Biochemist: A lone tryptophan sits on a strand of this site, amid loops rich in glycine and proline. The target is the Cupin 2 conserved barrel domain protein of Aminomonas paucivorans: MEDREPVVKRLKDLRCFTAPDGSHLAEVLHPHREELPGDGAFSLSWASVPPGGATLPHLLEGRTETYWYLEGSGAMTVGESRISVEAGTAVLVPPGTVQWVENPGPGTLAFLCLVSPPWTEESDRRA

The starting binder is a nanobody: QVQLVETGGGLVQAGGSLRLSCAASGSTSGLRTMGWFRQAPGKEREFVATILLDLGETYYADSVKGRFTISRDNGKNMVYLQMHSLKPEDTAIYYCAARPPGGYTGLEGFQYWGQGTQVTVSS

Modelled complex:
């Protein structure tokens, strides 16, 4: 009830960390990590892959992950499919499907990841 | 293991052209991405161009756009860098690089590298 105000997040204020593959990650909204209004149906993160980099292949058990590409272009592997991606591209990855993102070019490749139900460490499996 | 061998380097006058070739051998099935990087003496290694072998998409450093063309030979495991309008600042050792087949990790993304081929552009 006292949580009627909008929740506002700015990337510059978020804690970013570097994953083992060299990608940069920030958790934007996670209903299990903070009090958020709404039904707690998803988590949202931001990621970037530096020039020449790639994310580690992984899958999410029991979660759908939707990517929205913000900047740059590259390739994404989803199961046995390989897809060109660029800013303005959305990719829905079904639960249990191996996925990874590659930045073959000289710029930054950045995207949002929406995960439903919310991401958990237990759901994230290296492939 | 994948082995990469570059050829085609040499001395050329400014404004000239060269074509570099990279042959991949060994366990090459499943290679998806190959490209070229260069390093001048005393400088850091610089991205030049990459190509997605399966999708055909190409990516270029701003400094070479419009002058260099990366291409592939279907079925021969060859990647080429056609260089036109060469400038003295293009002088460097040029390295072929490939991303490993099958899942991989890597802070810079490319695990396999050739020994390099020298390109020298005289004024």

Numbering is sequential along each chain, with no antibody scheme. Every swap is made in the binder, on the best design so far, the template. What are we judging from?

Structural biologist: All the structures and outcomes here are computed, and none is measured.

Biochemist: The first round is G106R, in CDR3, where the glycine grazes target Asp21. Does it leave binding intact?

Structural biologist: No, predicted binding is badly impaired, and no reliable pose emerges. Arginine could pair with aspartate in principle, but this loop may need a small or flexible residue.

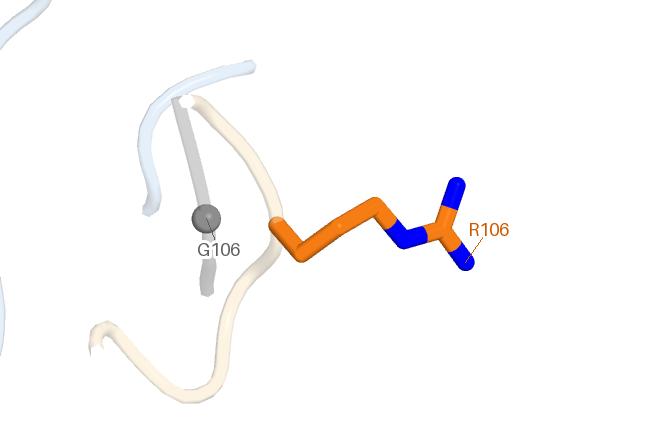
G106R, with no target residue near enough to draw; close-ups show old side chains in gray, new ones in orange and target residues in blue. Dashes in these pictures mark polar contacts in a single prediction; a bond that most other predictions lack is treated as absent in the text.

Biochemist: In CDR2, Leu55 rests on target Arg82. In CDR3, Tyr104 lies against target Ala54 and Trp100, and Leu107 brushes target Pro20, Asp21 and Gly22. How would L55R/Y104V/L107I change the interaction?

Structural biologist: It is predicted to weaken it, leaving no trustworthy pose. An arginine beside target Arg82 could be repelled, but the swaps can't be separated.

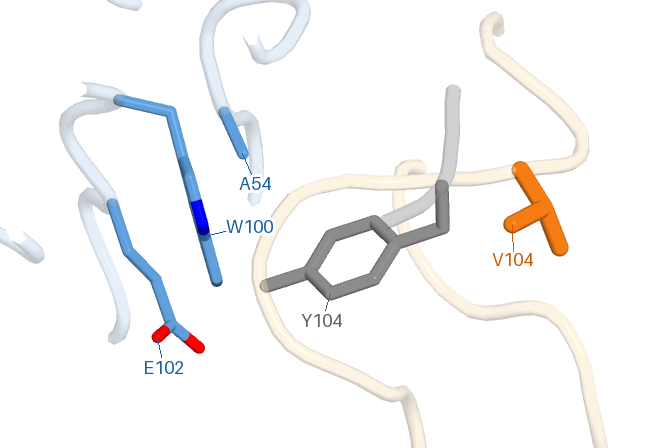
Y104V, with the variant laid onto the earlier pose, and target Ala54, Trp100 and Glu102.

Biochemist: Does binding rise after G103A/Y104N/G106S? Besides the Tyr104 and Gly106 contacts, this involves binder Gly103, which skims target Pro57.

Structural biologist: No, the prediction stays about flat, so the template stands. Ala103 still skims that proline, while Asn104 and Ser106 find no lasting partner. The tyrosine ring seems dispensable in this combination.

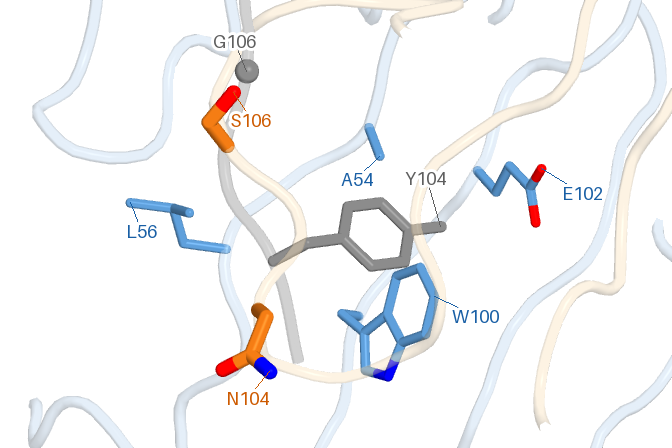
Y104N/G106S, with target Ala54, Leu56, Trp100 and Glu102.

Biochemist: Glu108 in CDR3 has no regular contact with the target. Does E108Y leave binding intact?

Structural biologist: No, it impairs modelled binding. The tyrosine does reach target Pro51 and Gly52, so the contacts don't explain the loss.

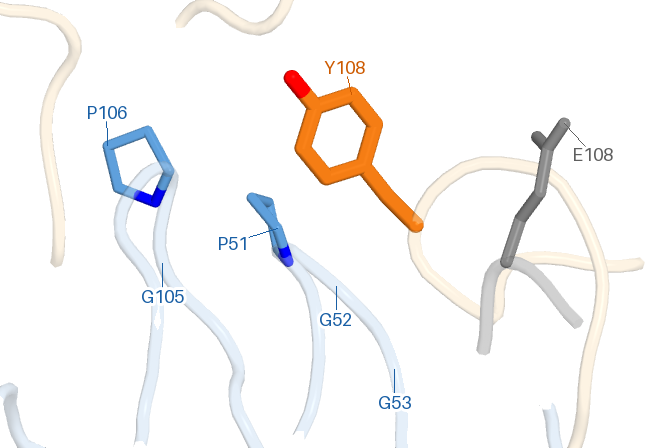
E108Y, with target Pro51, Gly52, Gly53, Gly105 and Pro106.

Biochemist: Back to binder Gly106, at the edge of target Asp21. How would G106F change the interaction?

Structural biologist: It should weaken it, by the prediction, and the pose becomes uncertain. Arginine and phenylalanine both hurt, whereas serine was tolerated in combination, so bulk is the likely problem.

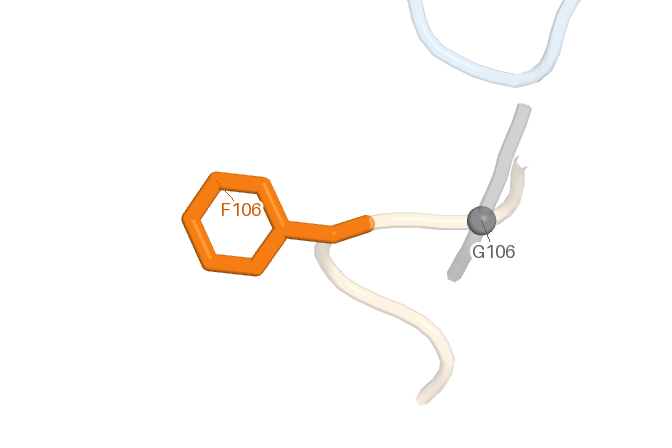
G106F, with no target residue near enough to draw.

Biochemist: Gly30 in CDR1 has no steady partner. In CDR2, Leu52 sits against target Pro104, and Glu57 hydrogen-bonds to target Ser84. Does binding rise after G30S/L52D/E57P?

Structural biologist: No, predicted binding falls sharply, with no dependable pose. Proline can't make that side-chain hydrogen bond and may distort CDR2, though no single swap can be blamed.

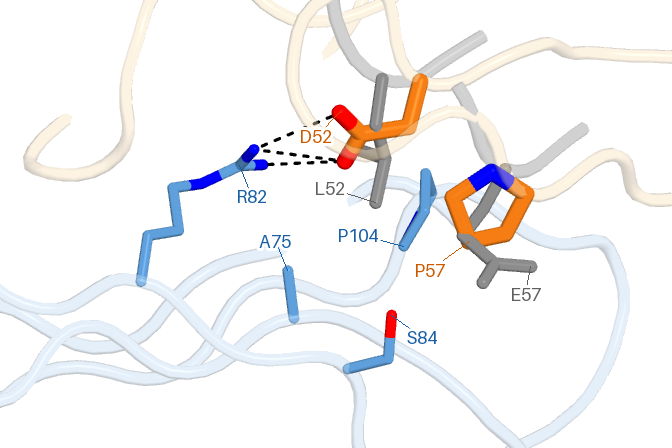
L52D/E57P, with target Ala75, Arg82, Ser84 and Pro104.

Biochemist: Does E57D alone leave binding intact, given the glutamate's bond to target Ser84?

Structural biologist: Yes, and it improves predicted binding, so this becomes the template. Asp57 keeps the bond. Being a carbon shorter, it may lose less freedom when fixed against the serine.

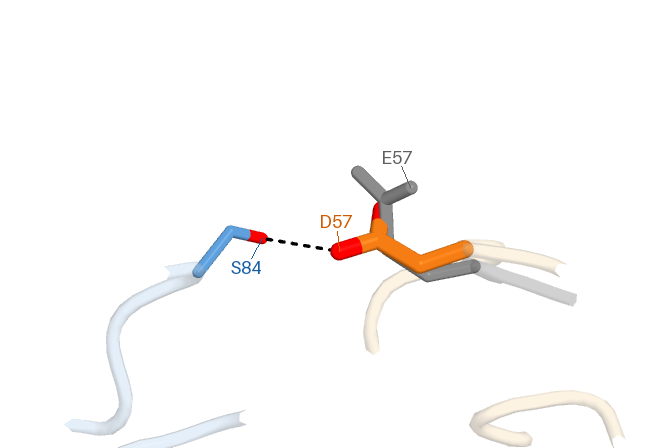
E57D, with target Ser84.

Biochemist: Tyr59 in CDR2 covers target Ser73, Pro104 and Gly105. How would Y59I change the interaction?

Structural biologist: It is expected to weaken it. Isoleucine loses target Pro104, and hydrogen bonds vanish between binder Thr33 and target Glu102, and between binder Thr50 and the target Pro104 backbone. The flat ring probably seats the proline and steadies those bonds.

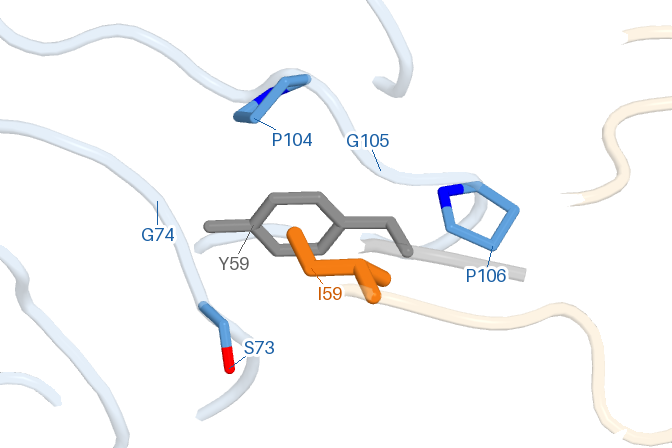
Y59I, with target Ser73, Gly74, Pro104, Gly105 and Pro106.

Biochemist: In the template, Thr33 of CDR1 hydrogen-bonds to target Glu102. Does binding rise after T33R?

Structural biologist: No, it drops steeply in the prediction, and no convincing pose remains. The charge suits glutamate, but arginine is probably too long here, and target Arg82 is close by.

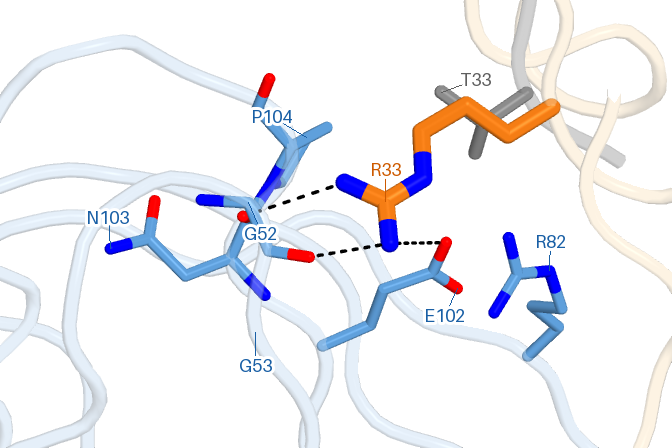
T33R, with target Gly52, Gly53, Arg82, Glu102, Asn103 and Pro104.

Biochemist: Binder Leu55 now leans on target Ile83. Does L55F leave binding intact?

Structural biologist: No, modelled binding is severely impaired. The ring spreads across target Arg82, Ile83 and Ser84, yet the wider contact doesn't pay, and the contacts alone don't say why.

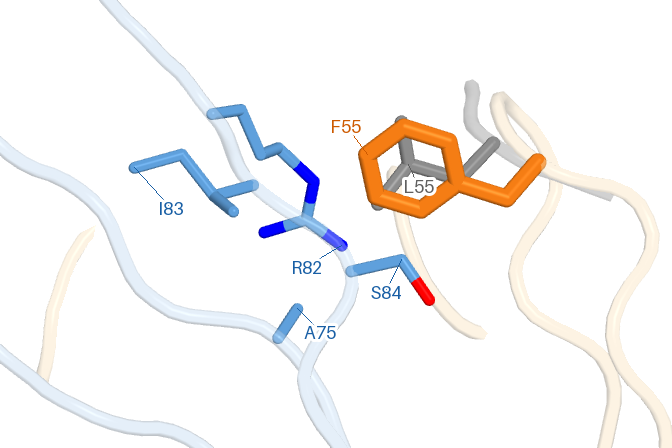
L55F, with target Ala75, Arg82, Ile83 and Ser84.

Biochemist: Binder Thr33 bonds to target Glu102, binder Tyr104 now just grazes target Ala54 and Leu56, and binder Leu107 grazes target Asp21 and Gly22. How would T33R/Y104F/L107Q change the interaction?

Structural biologist: It is predicted to weaken it greatly, with no credible pose. T33R did that alone, so we learn little about the other swaps.

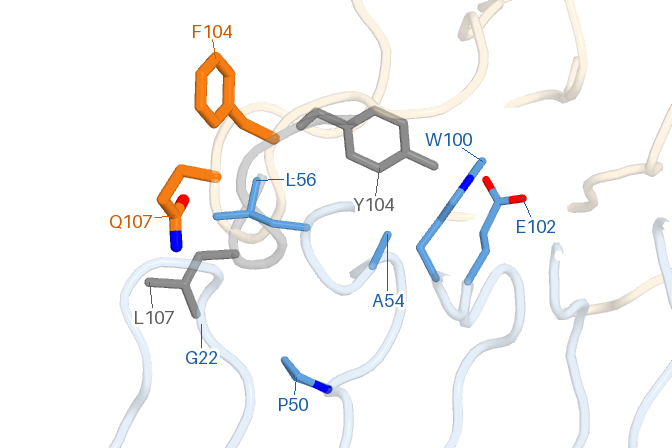
Y104F/L107Q, with target Gly22, Pro50, Ala54, Leu56, Trp100 and Glu102.

Biochemist: Does binding rise after L107F, which changes only that leucine near target Asp21 and Gly22?

Structural biologist: Yes, predicted binding rises, and this is the new template. Phe107 lies against different target residues: Pro51, Gly52, Pro104, Gly105 and Pro106. Proline rings and exposed glycine backbone plausibly make a good seat for an aromatic face.

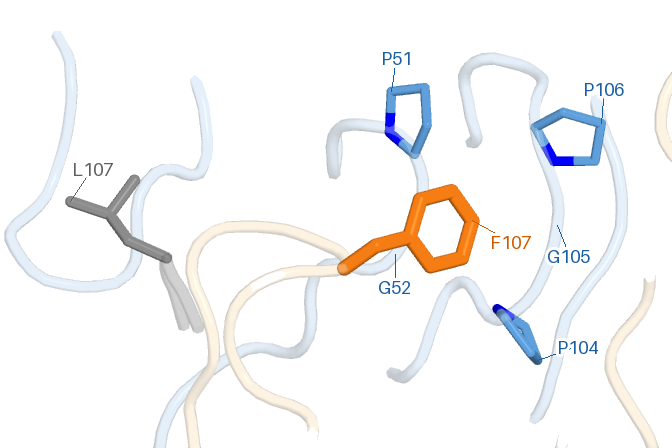
L107F, with the old binder laid onto the new pose, and target Pro51, Gly52, Pro104, Gly105 and Pro106.

Biochemist: Binder Tyr104 now shares a backbone-to-backbone hydrogen bond with target Ala54. Does Y104K leave binding intact?

Structural biologist: No, it impairs computed binding. Lys104 holds no steady contact. In CDR3, Arg99 loses its salt bridge to target Glu102, which binder Arg32 takes up, and Pro101 leaves target Trp100. Asparagine was tolerated earlier in combination, so lysine's charge, or this template's loop arrangement, may matter more than the ring itself.

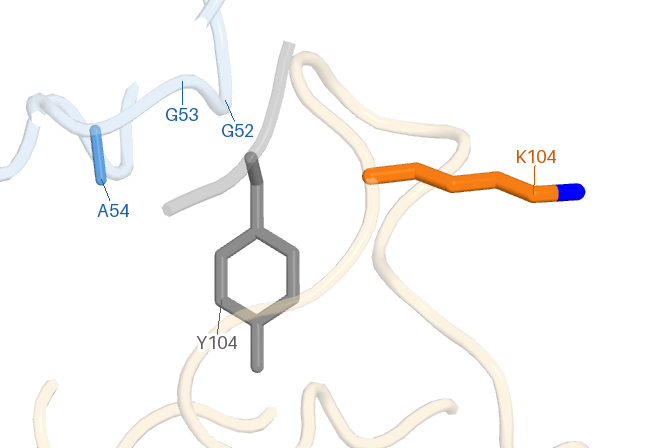
Y104K, with target Gly52, Gly53 and Ala54.

Biochemist: Binder Phe107 sits on the target's proline and glycine patch. How would F107H change the interaction?

Structural biologist: The prediction is that it weakens it. His107 makes no lasting contact, the pose shifts, and binder Tyr104 loses its backbone bond. A smaller, more polar ring apparently can't hold that patch.

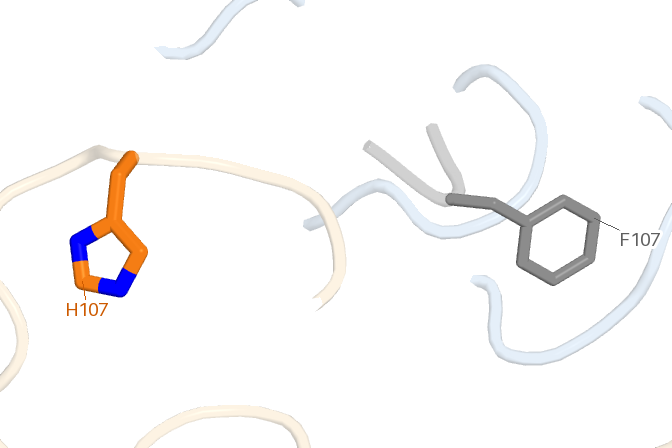
F107H, with the old binder laid onto the new pose and no target residue near enough to draw.

Biochemist: Asp54 in CDR2 forms a salt bridge with target Arg82, binder Tyr104 bonds to target Ala54, and binder Phe107 covers the patch. Does binding rise after D54E/Y104W/F107R?

Structural biologist: No, modelled binding falls a long way. Glu54 hardly reaches target Arg82, Trp104 rests on target Gly53, and Arg107 has no stable partner. The bridge from binder Arg99 to target Glu102 goes too. Losing the phenylalanine probably contributes, but its share is unknown.

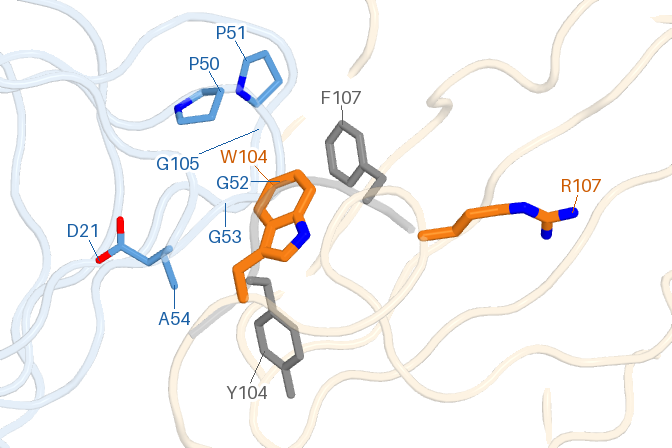
Y104W/F107R, with target Asp21, Pro50, Pro51, Gly52, Gly53, Ala54 and Gly105.

Biochemist: Thr50 in CDR2 bonds to the target Pro104 backbone, Gly102 in CDR3 brushes target Ala54, Thr55 and Trp100, and binder Phe107 still covers the patch. Does T50R/G102A/F107L leave binding intact?

Structural biologist: No, predicted binding suffers heavily, and the pose is unresolved. F107L undoes an earlier gain, but designs with leucine there could still dock. Crowding from Arg50 or Ala102 may add to the damage.

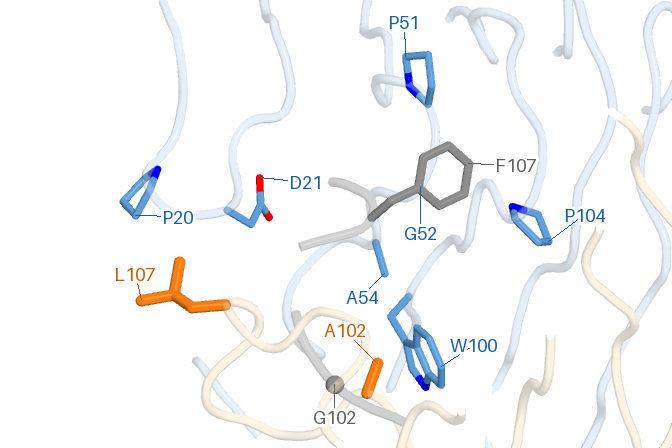
F107L/G102A, with the variant laid onto the earlier pose, and target Pro20, Asp21, Pro51, Gly52, Ala54, Trp100 and Pro104.

Biochemist: Arg32 in CDR1 lies against target Arg82, positive beside positive. Binder Leu52 touches target Pro104, and Gly109 in CDR3 has no regular partner. How would R32I/L52D/G109D change the interaction?

Structural biologist: It is predicted to strengthen it, and all these swaps carry forward. Ile32 nestles against target Arg82 and Trp100. Asp52 takes over the salt bridge to target Arg82 from binder Asp54, though it sits near the like charge of target Glu102. Asp109 makes no steady contact, and the binder Gly102 backbone gains a hydrogen bond to target Trp100. Relieving repulsion around the target arginine is a plausible reason, but no swap is isolated, and L52D was also part of a set that fared badly.

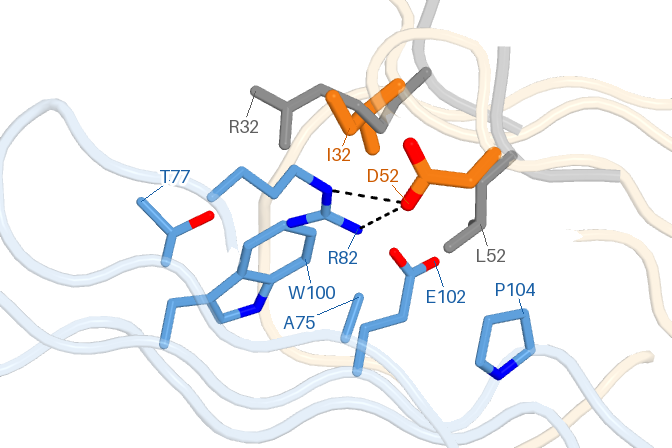
R32I/L52D, with target Ala75, Thr77, Arg82, Trp100, Glu102 and Pro104.

Biochemist: Which design is best overall?

Structural biologist: That one, carrying R32I/L52D/E57D/L107F/G109D. Its interface is confidently modelled, and its predicted binding is far better than at the start. Its sequence is: QVQLVETGGGLVQAGGSLRLSCAASGSTSGLITMGWFRQAPGKEREFVATIDLDLGDTYYADSVKGRFTISRDNGKNMVYLQMHSLKPEDTAIYYCAARPPGGYTGFEDFQYWGQGTQVTVSS

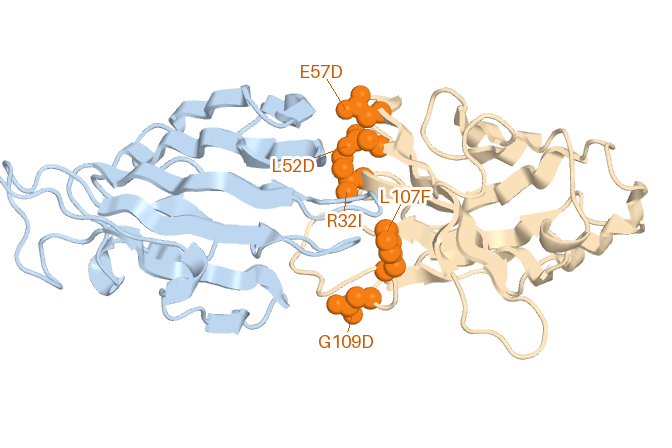
The whole final complex, target in pale blue and binder in pale orange, with side chains that differ from the start as orange spheres.

Biochemist: So what does this target want from a binder?

Structural biologist: The predictions favor hydrophobic aromatic rings on its proline and glycine loops: binder Phe107 across target Pro51, Gly52 and Pro104 through Pro106, and binder Tyr59 against target Pro104 and Gly105. They favor short polar side chains for hydrogen bonds, with binder Asp57 to target Ser84, binder Thr33 to target Glu102, and binder Thr50 to the target Pro104 backbone.

Around target Arg82 they favor aliphatic packing from binder Ile32 and Leu55, with an acid at binder position 52, although the support for Ile32 and Asp52 comes only as a group. The best design also keeps binder Arg99 paired with target Glu102, binder Pro101 and Gly102 against target Trp100, and the binder Tyr104 backbone bonded to target Ala54.

On the binder, the predictions argue against bulk at 106, arginine at 33, isoleucine at 59, lysine at 104 and histidine at 107. They also disfavor phenylalanine at 55 and tyrosine at 108, where a ring adds contact yet lowers predicted binding.